# Nanobody design against a DUF3622 domain-containing protein

The binder covers one helical face and a neighbouring strand of the target, a DUF3622 domain-containing protein from Gammaproteobacteria. This surface mixes charged side chains with small alanines and larger hydrophobic residues. All structures and binding outcomes here are model predictions, not laboratory measurements.

Target sequence: MATSKKYNFKIKQDGATWSTKITRRVSSQRTVISKKQDGFASEAEAQAWGEKEIALFLENLSARNKRRSKPRTEN

Starting nanobody (VHH): QVQLVESGGGLVQTGGSLRLSCAASGRTSSVYGMGWFRQAPGKEREFVSSIFLLFGTTFYANSVKGRFTISRDNAKNTVYLQMNSLKAEDTAVYYCAAIDLSSPPGVGPMSYAYWGQGTQVTVSS

Modelled complex:
Amino acid sequence: MATSKKYNFKIKQDGATWSTKITRRVSSQRTVISKKQDGFASEAEAQAWGEKEIALFLENLSARNKRRSKPRTEN
Amino acid sequence: QVQLVESGGGLVQTGGSLRLSCAASGRTSSVYGMGWFRQAPGKEREFVSSIFLLFGTTFYANSVKGRFTISRDNAKNTVYLQMNSLKAEDTAVYYCAAIDLSSPPGVGPMSYAYWGQGTQVTVSS
């Protein structure tokens, strides 16, 4: 799956704390912010959050693709 | 479950070099970070270095910056710790550890869900 090209994150120092924003590319020229978290005590914590969030997105997308490939059922 | 196996420890003189390896096996697809910790007798386990696997970003304890380098080989699920300019204070058991999606938040040792058995590094003068 090529979602790593669509999803990225950036970290930034805001004084004594760090923040992370998750970005998603929606076209070759346009990128939007998908999720943001402020107030990390360290660069490593901000990095870990970004890495975890993208790993969670990729796992969730894989689970939805498997669900969509199954026959539909009615309640 | 993830198994971690360290290798490469041994006896080396001050100023020498060693390269540690940590091979990960089992359900490694949920692992997004790996790191090295060390513990000397009578001391608390301390952070040495970490690498996050999506972008390869690395972090180091101040005591090892410029001397130690963490790297990875994703094709083999293996991380390495190259230790140069070794000092007596680097003597410790070195542990490999991994963070996966089930791990608690944070970057301290409590956030690492999986640990290796450790490999002894002894630096003699």
């Amino acid at each position: 799956m090529a979602t790593s090209k669509k999803y990225n994150f950036k970290i930034k120092q805001d004084g004594a704390t760090w923040s992370t924003k998750i970005t998603r590319r929606v076209s070759s020229q346009r990128t939007v912010i998908s999720k943001k978290q402020d107030g990390f005590a360290s660069e490593a914590e901000a990095q870990a959050w970004g890495e975890k969030e993208i790993a969670l997105f990729l796992e969730n997308l894989s689970a939805r693709n498997k669900r969509r490939s199954k026959p539909r059922t009615e309640n | 479950q993830v198994q971690l196996v360290e290798s490469g420890g041994g006896l080396v003189q001050t100023g020498g070099s060693l390269r540690l390896s940590c091979a990960a096996s089992g359900r490694t697809s949920s692992v997004y970070g790996m790191g090295w910790f060390r513990q000397a007798p009578g001391k608390e386990r301390e952070f040495v270095s970490s690498i996050f696997l999506l972008f390869g970003t690395t972090f180091y304890a101040n005591s090892v910056k410029g001397r130690f380098t963490i790297s990875r080989d994703n094709a083999k699920n293996t991380v390495y710790l190259q230790m140069n300019s070794l000092k007596a204070e680097d003597t410790a058991v070195y542990y490999c550890a991994a963070i996966d999606l089930s791990s608690p938040p944070g970057v301290g040792p409590m956030s690492y869900a999986y640990w290796g058995q450790g490999t002894q590094v002894t630096v003699s003068s």

Numbering is sequential along each chain, not by an antibody scheme. Mutations are always in the binder, and each step is built on and compared with the best design so far.

## Step 1: F52M, F59Y, L101S

In CDR2, F52 rests on target Q47, A48 and E51, and F59 on target E43, A44 and Q47. L101 in CDR3 covers target A55, L56 and E59. Predicted binding is greatly reduced, with no reliable pose. Losing both a ring and a leucine may remove too much hydrophobic contact.

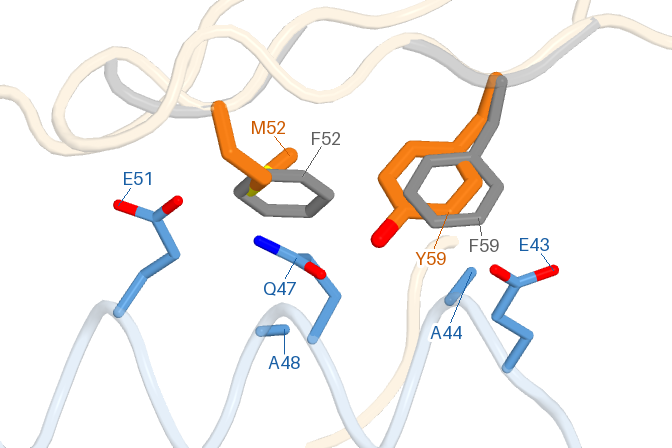
F59Y and F52M laid onto the earlier pose near target E43, A44, Q47, A48 and E51, with old side chains gray, new ones orange and target residues blue. Throughout, dashed lines are the polar contacts of just the one model drawn; the text follows the consensus of the predictions, so the two can differ.

## Step 2: S30R, F55Y

S30 in CDR1 has no steady contact, while F55 in CDR2 lies against target N8 and F9. The modelled interaction gets stronger, and both mutations are kept. R30 forms a salt bridge with target E59. Y55 packs against target T3 and F9 and hydrogen-bonds to N8. Either new polar link could contribute.

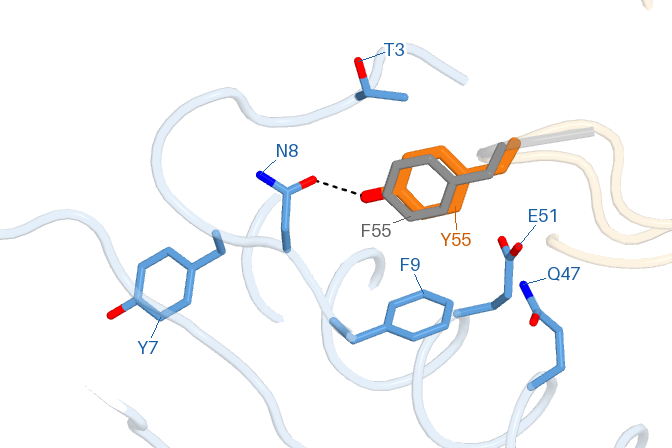
F55Y beside target T3, N8 and F9.

## Step 3: Y32R, S103G

Y32 in CDR1 leans on target E51 and K52, and S103 in CDR3 makes a backbone hydrogen bond to that lysine. The calculation strongly disfavors the pair and finds no dependable pose. Arginine may be repelled by the lysine, and glycine may loosen the loop.

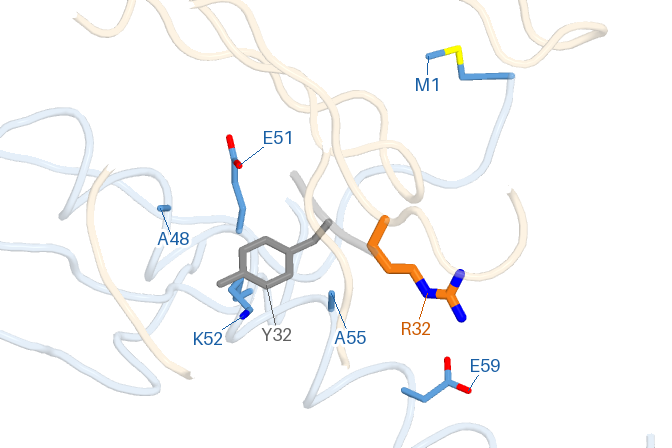
Y32R near target E51 and K52.

## Step 4: F52W, F59R

Binder F52 and F59 share the target's helix from E43 to E51. Predicted binding is improved, and both mutations carry forward. W52 keeps the phenylalanine's partners, while R59 touches only target A44. Binder Y32 and L54 gain target A55 and L58 respectively, though T57 loses target Q47. These trades do not clearly explain the gain.

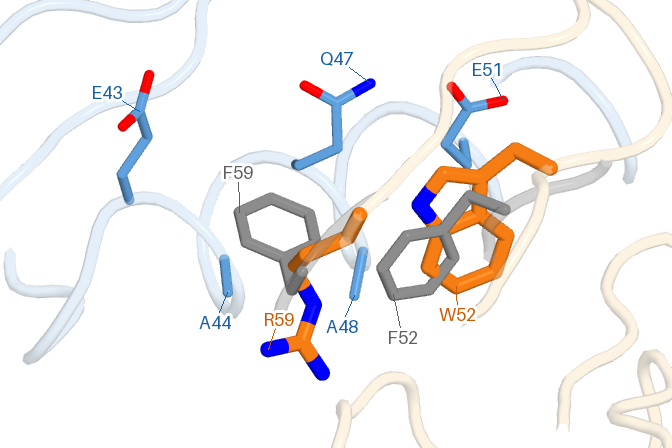
F52W and F59R along target A44, Q47, A48 and E51.

## Step 5: L54I, I99G, P105S

L54 in CDR2 touches target T3, I54 and L58. In CDR3, I99 has no steady contact and P105 sits against target A48, W49 and K52. The modelled interaction gets much weaker. The new isoleucine trades target T3 for A55, S105 retains only target K52, and binder W52 slips off target Q47 and A48. Glycine and serine may leave CDR3 too flexible.

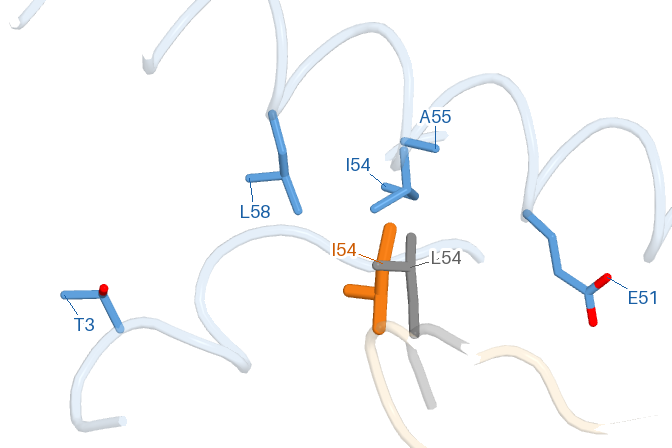
L54I beside target I54, A55 and L58.

## Step 6: W52D, S103P, G106P

W52 covers target Q47, A48 and E51, S103 bonds through its backbone to target K52, and G106 grazes target E45 and A48. Predicted binding falls sharply, and no trustworthy pose emerges. Aspartate would replace a ring with negative charge near target E51, while the prolines may distort CDR3.

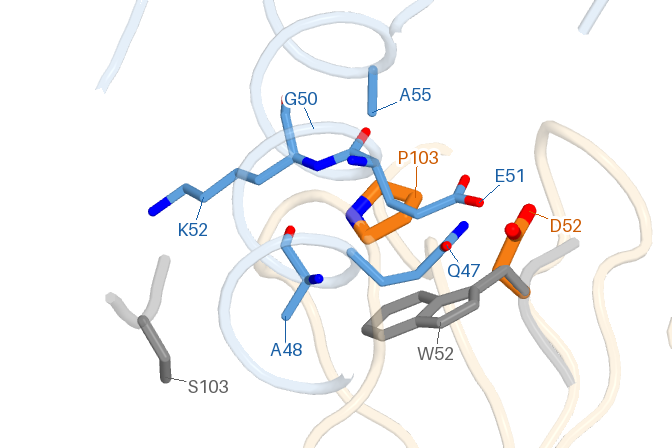
W52D and S103P laid onto the earlier pose near target A48, E51 and K52.

## Step 7: L101F, P105F

L101 packs along target K52, A55, L56 and E59, with a backbone hydrogen bond to K52. P105 meets target A48, W49 and K52. Predicted binding is essentially unchanged, so neither mutation is kept. F105 reaches target F40 and E45, but both positions lose target K52 and binder R30 loses its salt bridge. Gains and losses may cancel.

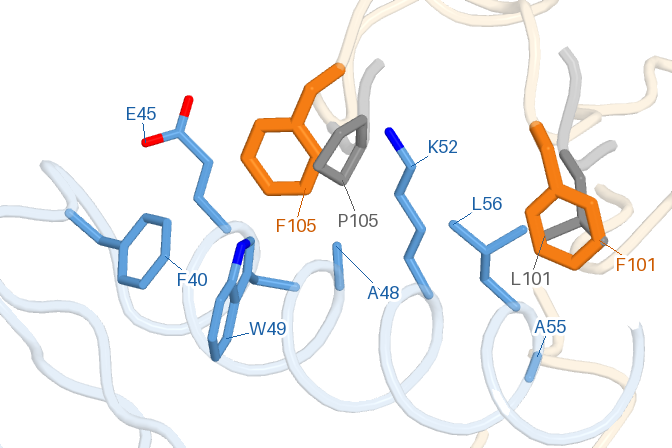
L101F and P105F among target F40, W49, A55 and L56.

## Step 8: Y55S, V107K

Y55 contacts target T3, F9 and I54 and hydrogen-bonds to the backbone of target Y7. V107 in CDR3 covers target A44 and E45. The calculation disfavors this variant. S55 bonds to target E51 but abandons the strand, and K107 only brushes target E45. Lost packing probably outweighs the new bond.

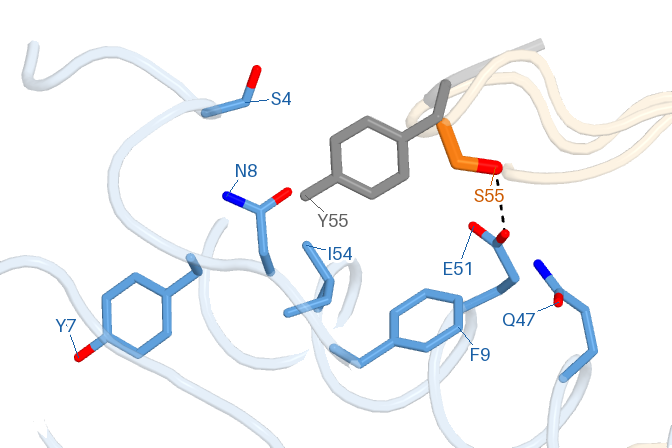
Y55S near target Y7, F9 and E51.

## Step 9: W52F, L54Y, I99L

W52 lies over target Q47, A48 and E51, L54 meets target T3, I54 and L58, and I99 has no lasting contact. The modelled interaction gets stronger, making this the best design so far.

F52 keeps the same partners, and L99 stays off the target. Y54 spans target K5, Y7, I54 and L58 and hydrogen-bonds to the Y7 backbone. The backbones of binder L53 and Y54 bond to target E51, and binder Y55 regains its bond to target N8. This network plausibly explains the gain, although no mutation is isolated.

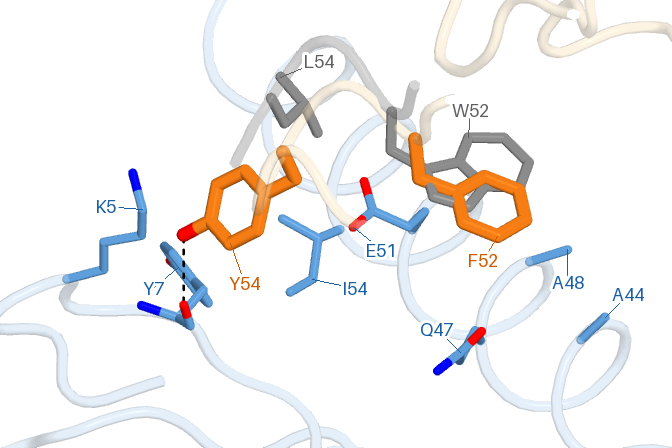
L54Y and W52F beside target K5, Y7, E51 and I54.

## Step 10: Y32K, Y54S, L101F

Y32 rests on target E51 and K52, Y54 reaches from target Y7 to the helix, and L101 covers target A55, L56 and E59. Predicted binding is greatly reduced, leaving no credible pose. Since L101F was tolerated alongside P105F, losing the tyrosines is the likelier cause.

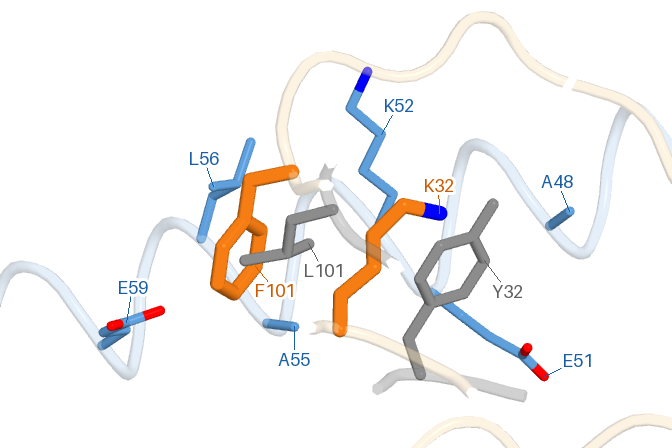
L101F and Y32K near target E51, K52, A55 and L56.

## Step 11: Y32M, F52W, T57D

Y32 and F52 both pack against target E51, while T57 in CDR2 only skims target Q47 and E51. This combination is heavily disfavored by the calculation, and its pose is unreliable. Tryptophan fitted earlier, so suspicion falls on losing the Y32 ring or placing aspartate near a glutamate.

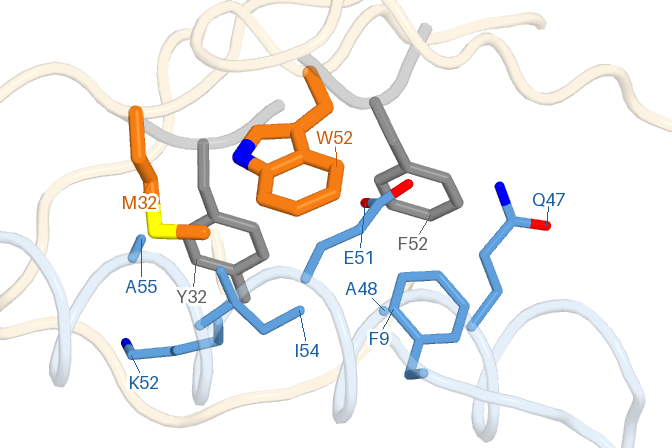
F52W and Y32M around target A48, E51 and K52.

## Step 12: Y54L, V107T

Y54 bonds to target Y7 and E51, and V107 sits on target A44 and E45. The modelled interaction gets weaker. T107 keeps its packing and adds hydrogen bonds to target E45, but L54 holds only target I54 and L58, and binder L53 loses its bond to target E51. The loss probably traces to the tyrosine.

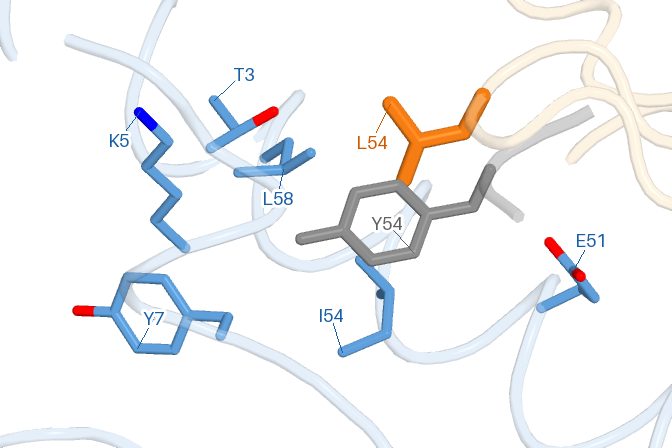
Y54L near target K5, Y7, I54 and L58.

## Step 13: Y32H, T57V

Y32 lies against target E51 and K52, with T57 lightly touching target Q47 and E51. Predicted binding drops steeply. The pose shifts: H32 meets target K52 and A55, and binder F52 leaves target Q47 and A48. V57 remains marginal, suggesting that the smaller ring fails to seat the binder as tyrosine does.

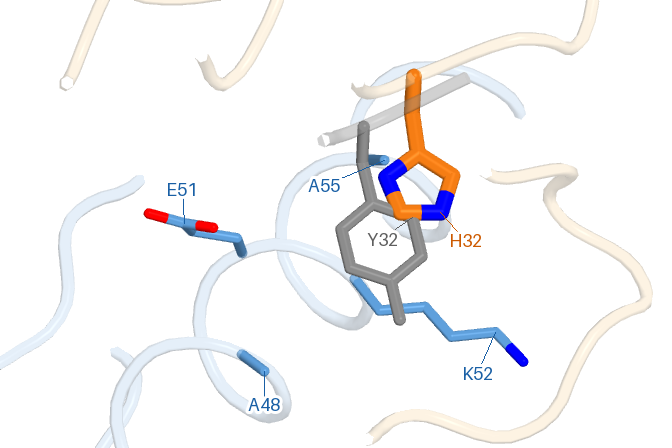
Y32H beside target E51, K52 and A55.

## Step 14: Y54L, Y55F, V107P

Y54 and Y55 hydrogen-bond to the target's strand at Y7, N8 and F9, while V107 covers target A44 and E45. The calculation disfavors the change. P107 keeps the valine's partners. L54 and F55 still make hydrophobic contacts but have no hydroxyls, and the lost strand bonds likely matter.

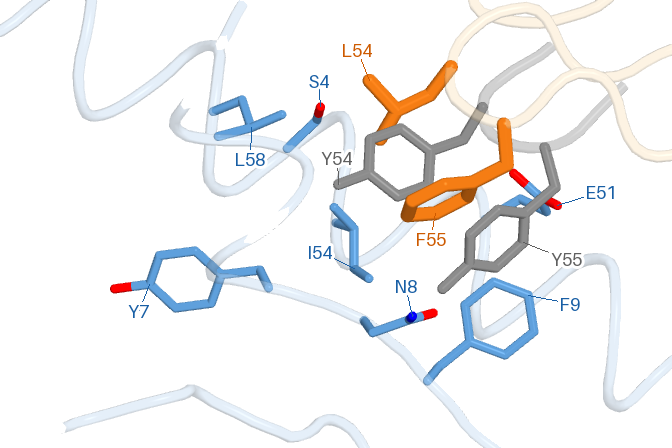
Y55F and Y54L near target Y7, N8, F9 and I54.

## Step 15: L53T, Y54D

Both CDR2 residues bond to target E51 through their backbones, and Y54 also reaches target K5, Y7, I54 and L58. Predicted binding is reduced. In a shifted pose, T53 has no steady contact and D54 touches only target L58. A short, charged side chain seems unable to link helix and strand.

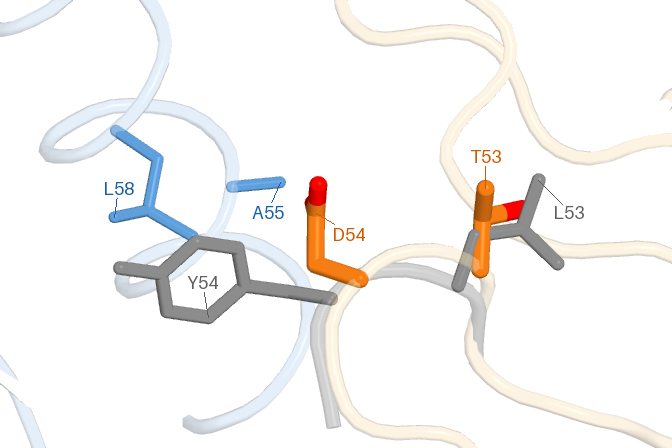
Y54D and L53T near target A55 and L58, with the old binder laid onto the new pose.

## Step 16: Y32S, Y55W, R59S

Y32 packs against target E51 and K52, Y55 against target K5, N8 and F9, and R59 against target A44. The modelled interaction gets far weaker, with no convincing pose. The serines remove packing surface and tryptophan may crowd the strand, but their effects cannot be separated.

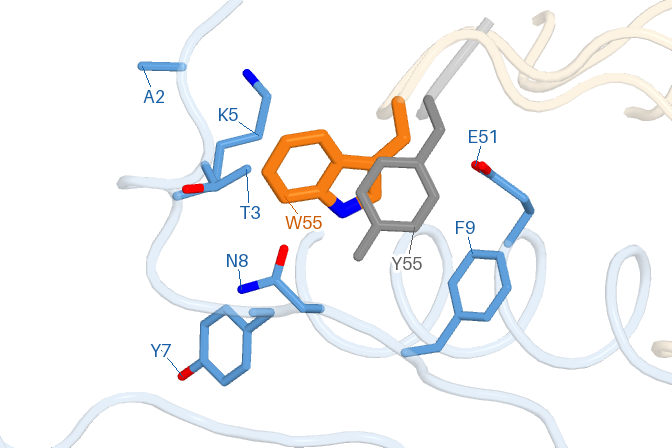
Y55W beside target K5, N8 and F9.

## Step 17: R30E, R59Y

R30 pairs with target E59, and binder R59 touches target A44. Predicted binding stays about level, and the mutations are not kept. E30 puts like charges close together, whereas Y59 hydrogen-bonds to target E43 and packs on E43, A44 and Q47. The effects may offset each other, or the salt bridge may matter little.

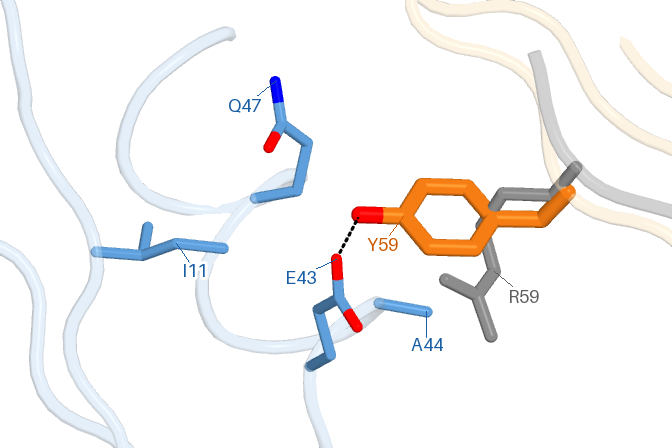
R59Y beside target E43, A44 and Q47.

## Step 18: Y54L, Y55F, R59F

The tyrosines bond to the target's strand and E51, while R59 meets target A44. The modelled interaction gets weaker. F59 adds target E43 and Q47, but L54 and F55 lose the tyrosines' hydrogen bonds. As in step 14, hydrophobic contact apparently cannot replace them.

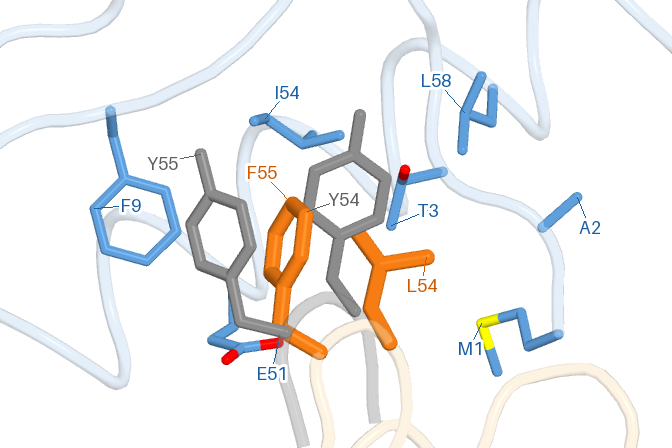
Y55F and Y54L near target F9, E51 and I54.

## What the predictions favor

The best design overall comes from step 9 and carries S30R, L54Y, F55Y, F59R and I99L. Its modelled interface is confident, and its predicted binding is much stronger than the starting design's.

Final sequence: QVQLVESGGGLVQTGGSLRLSCAASGRTSRVYGMGWFRQAPGKEREFVSSIFLYYGTTRYANSVKGRFTISRDNAKNTVYLQMNSLKAEDTAVYYCAALDLSSPPGVGPMSYAYWGQGTQVTVSS

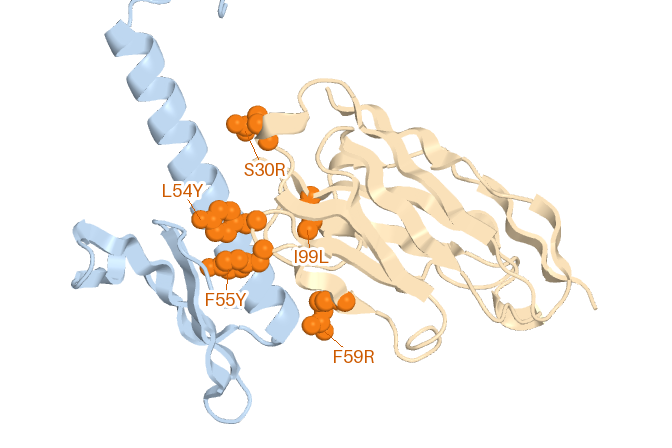
The final complex, with the target pale blue, the binder pale orange and side chains that differ from the start as orange spheres.

The predictions favor aromatic side chains around target E51: tyrosine at binder position 32, and phenylalanine or tryptophan at 52. Tyrosines at binder positions 54 and 55 add hydrogen bonds to the target's strand, while the CDR2 backbone holds target E51.

In CDR3, the favored designs keep hydrophobic L101 over target A55 and L56, V107 over target A44 and E45, and backbone bonds to target K52. Binder position 59 accepts arginine or tyrosine, and arginine at 30 complements target E59 without appearing essential.

The calculation disfavors every variant that replaces binder Y32, shrinks Y54, puts a non-aromatic residue at 52 or introduces an aspartate into CDR2. These changes are best avoided, though each was tested only alongside other mutations.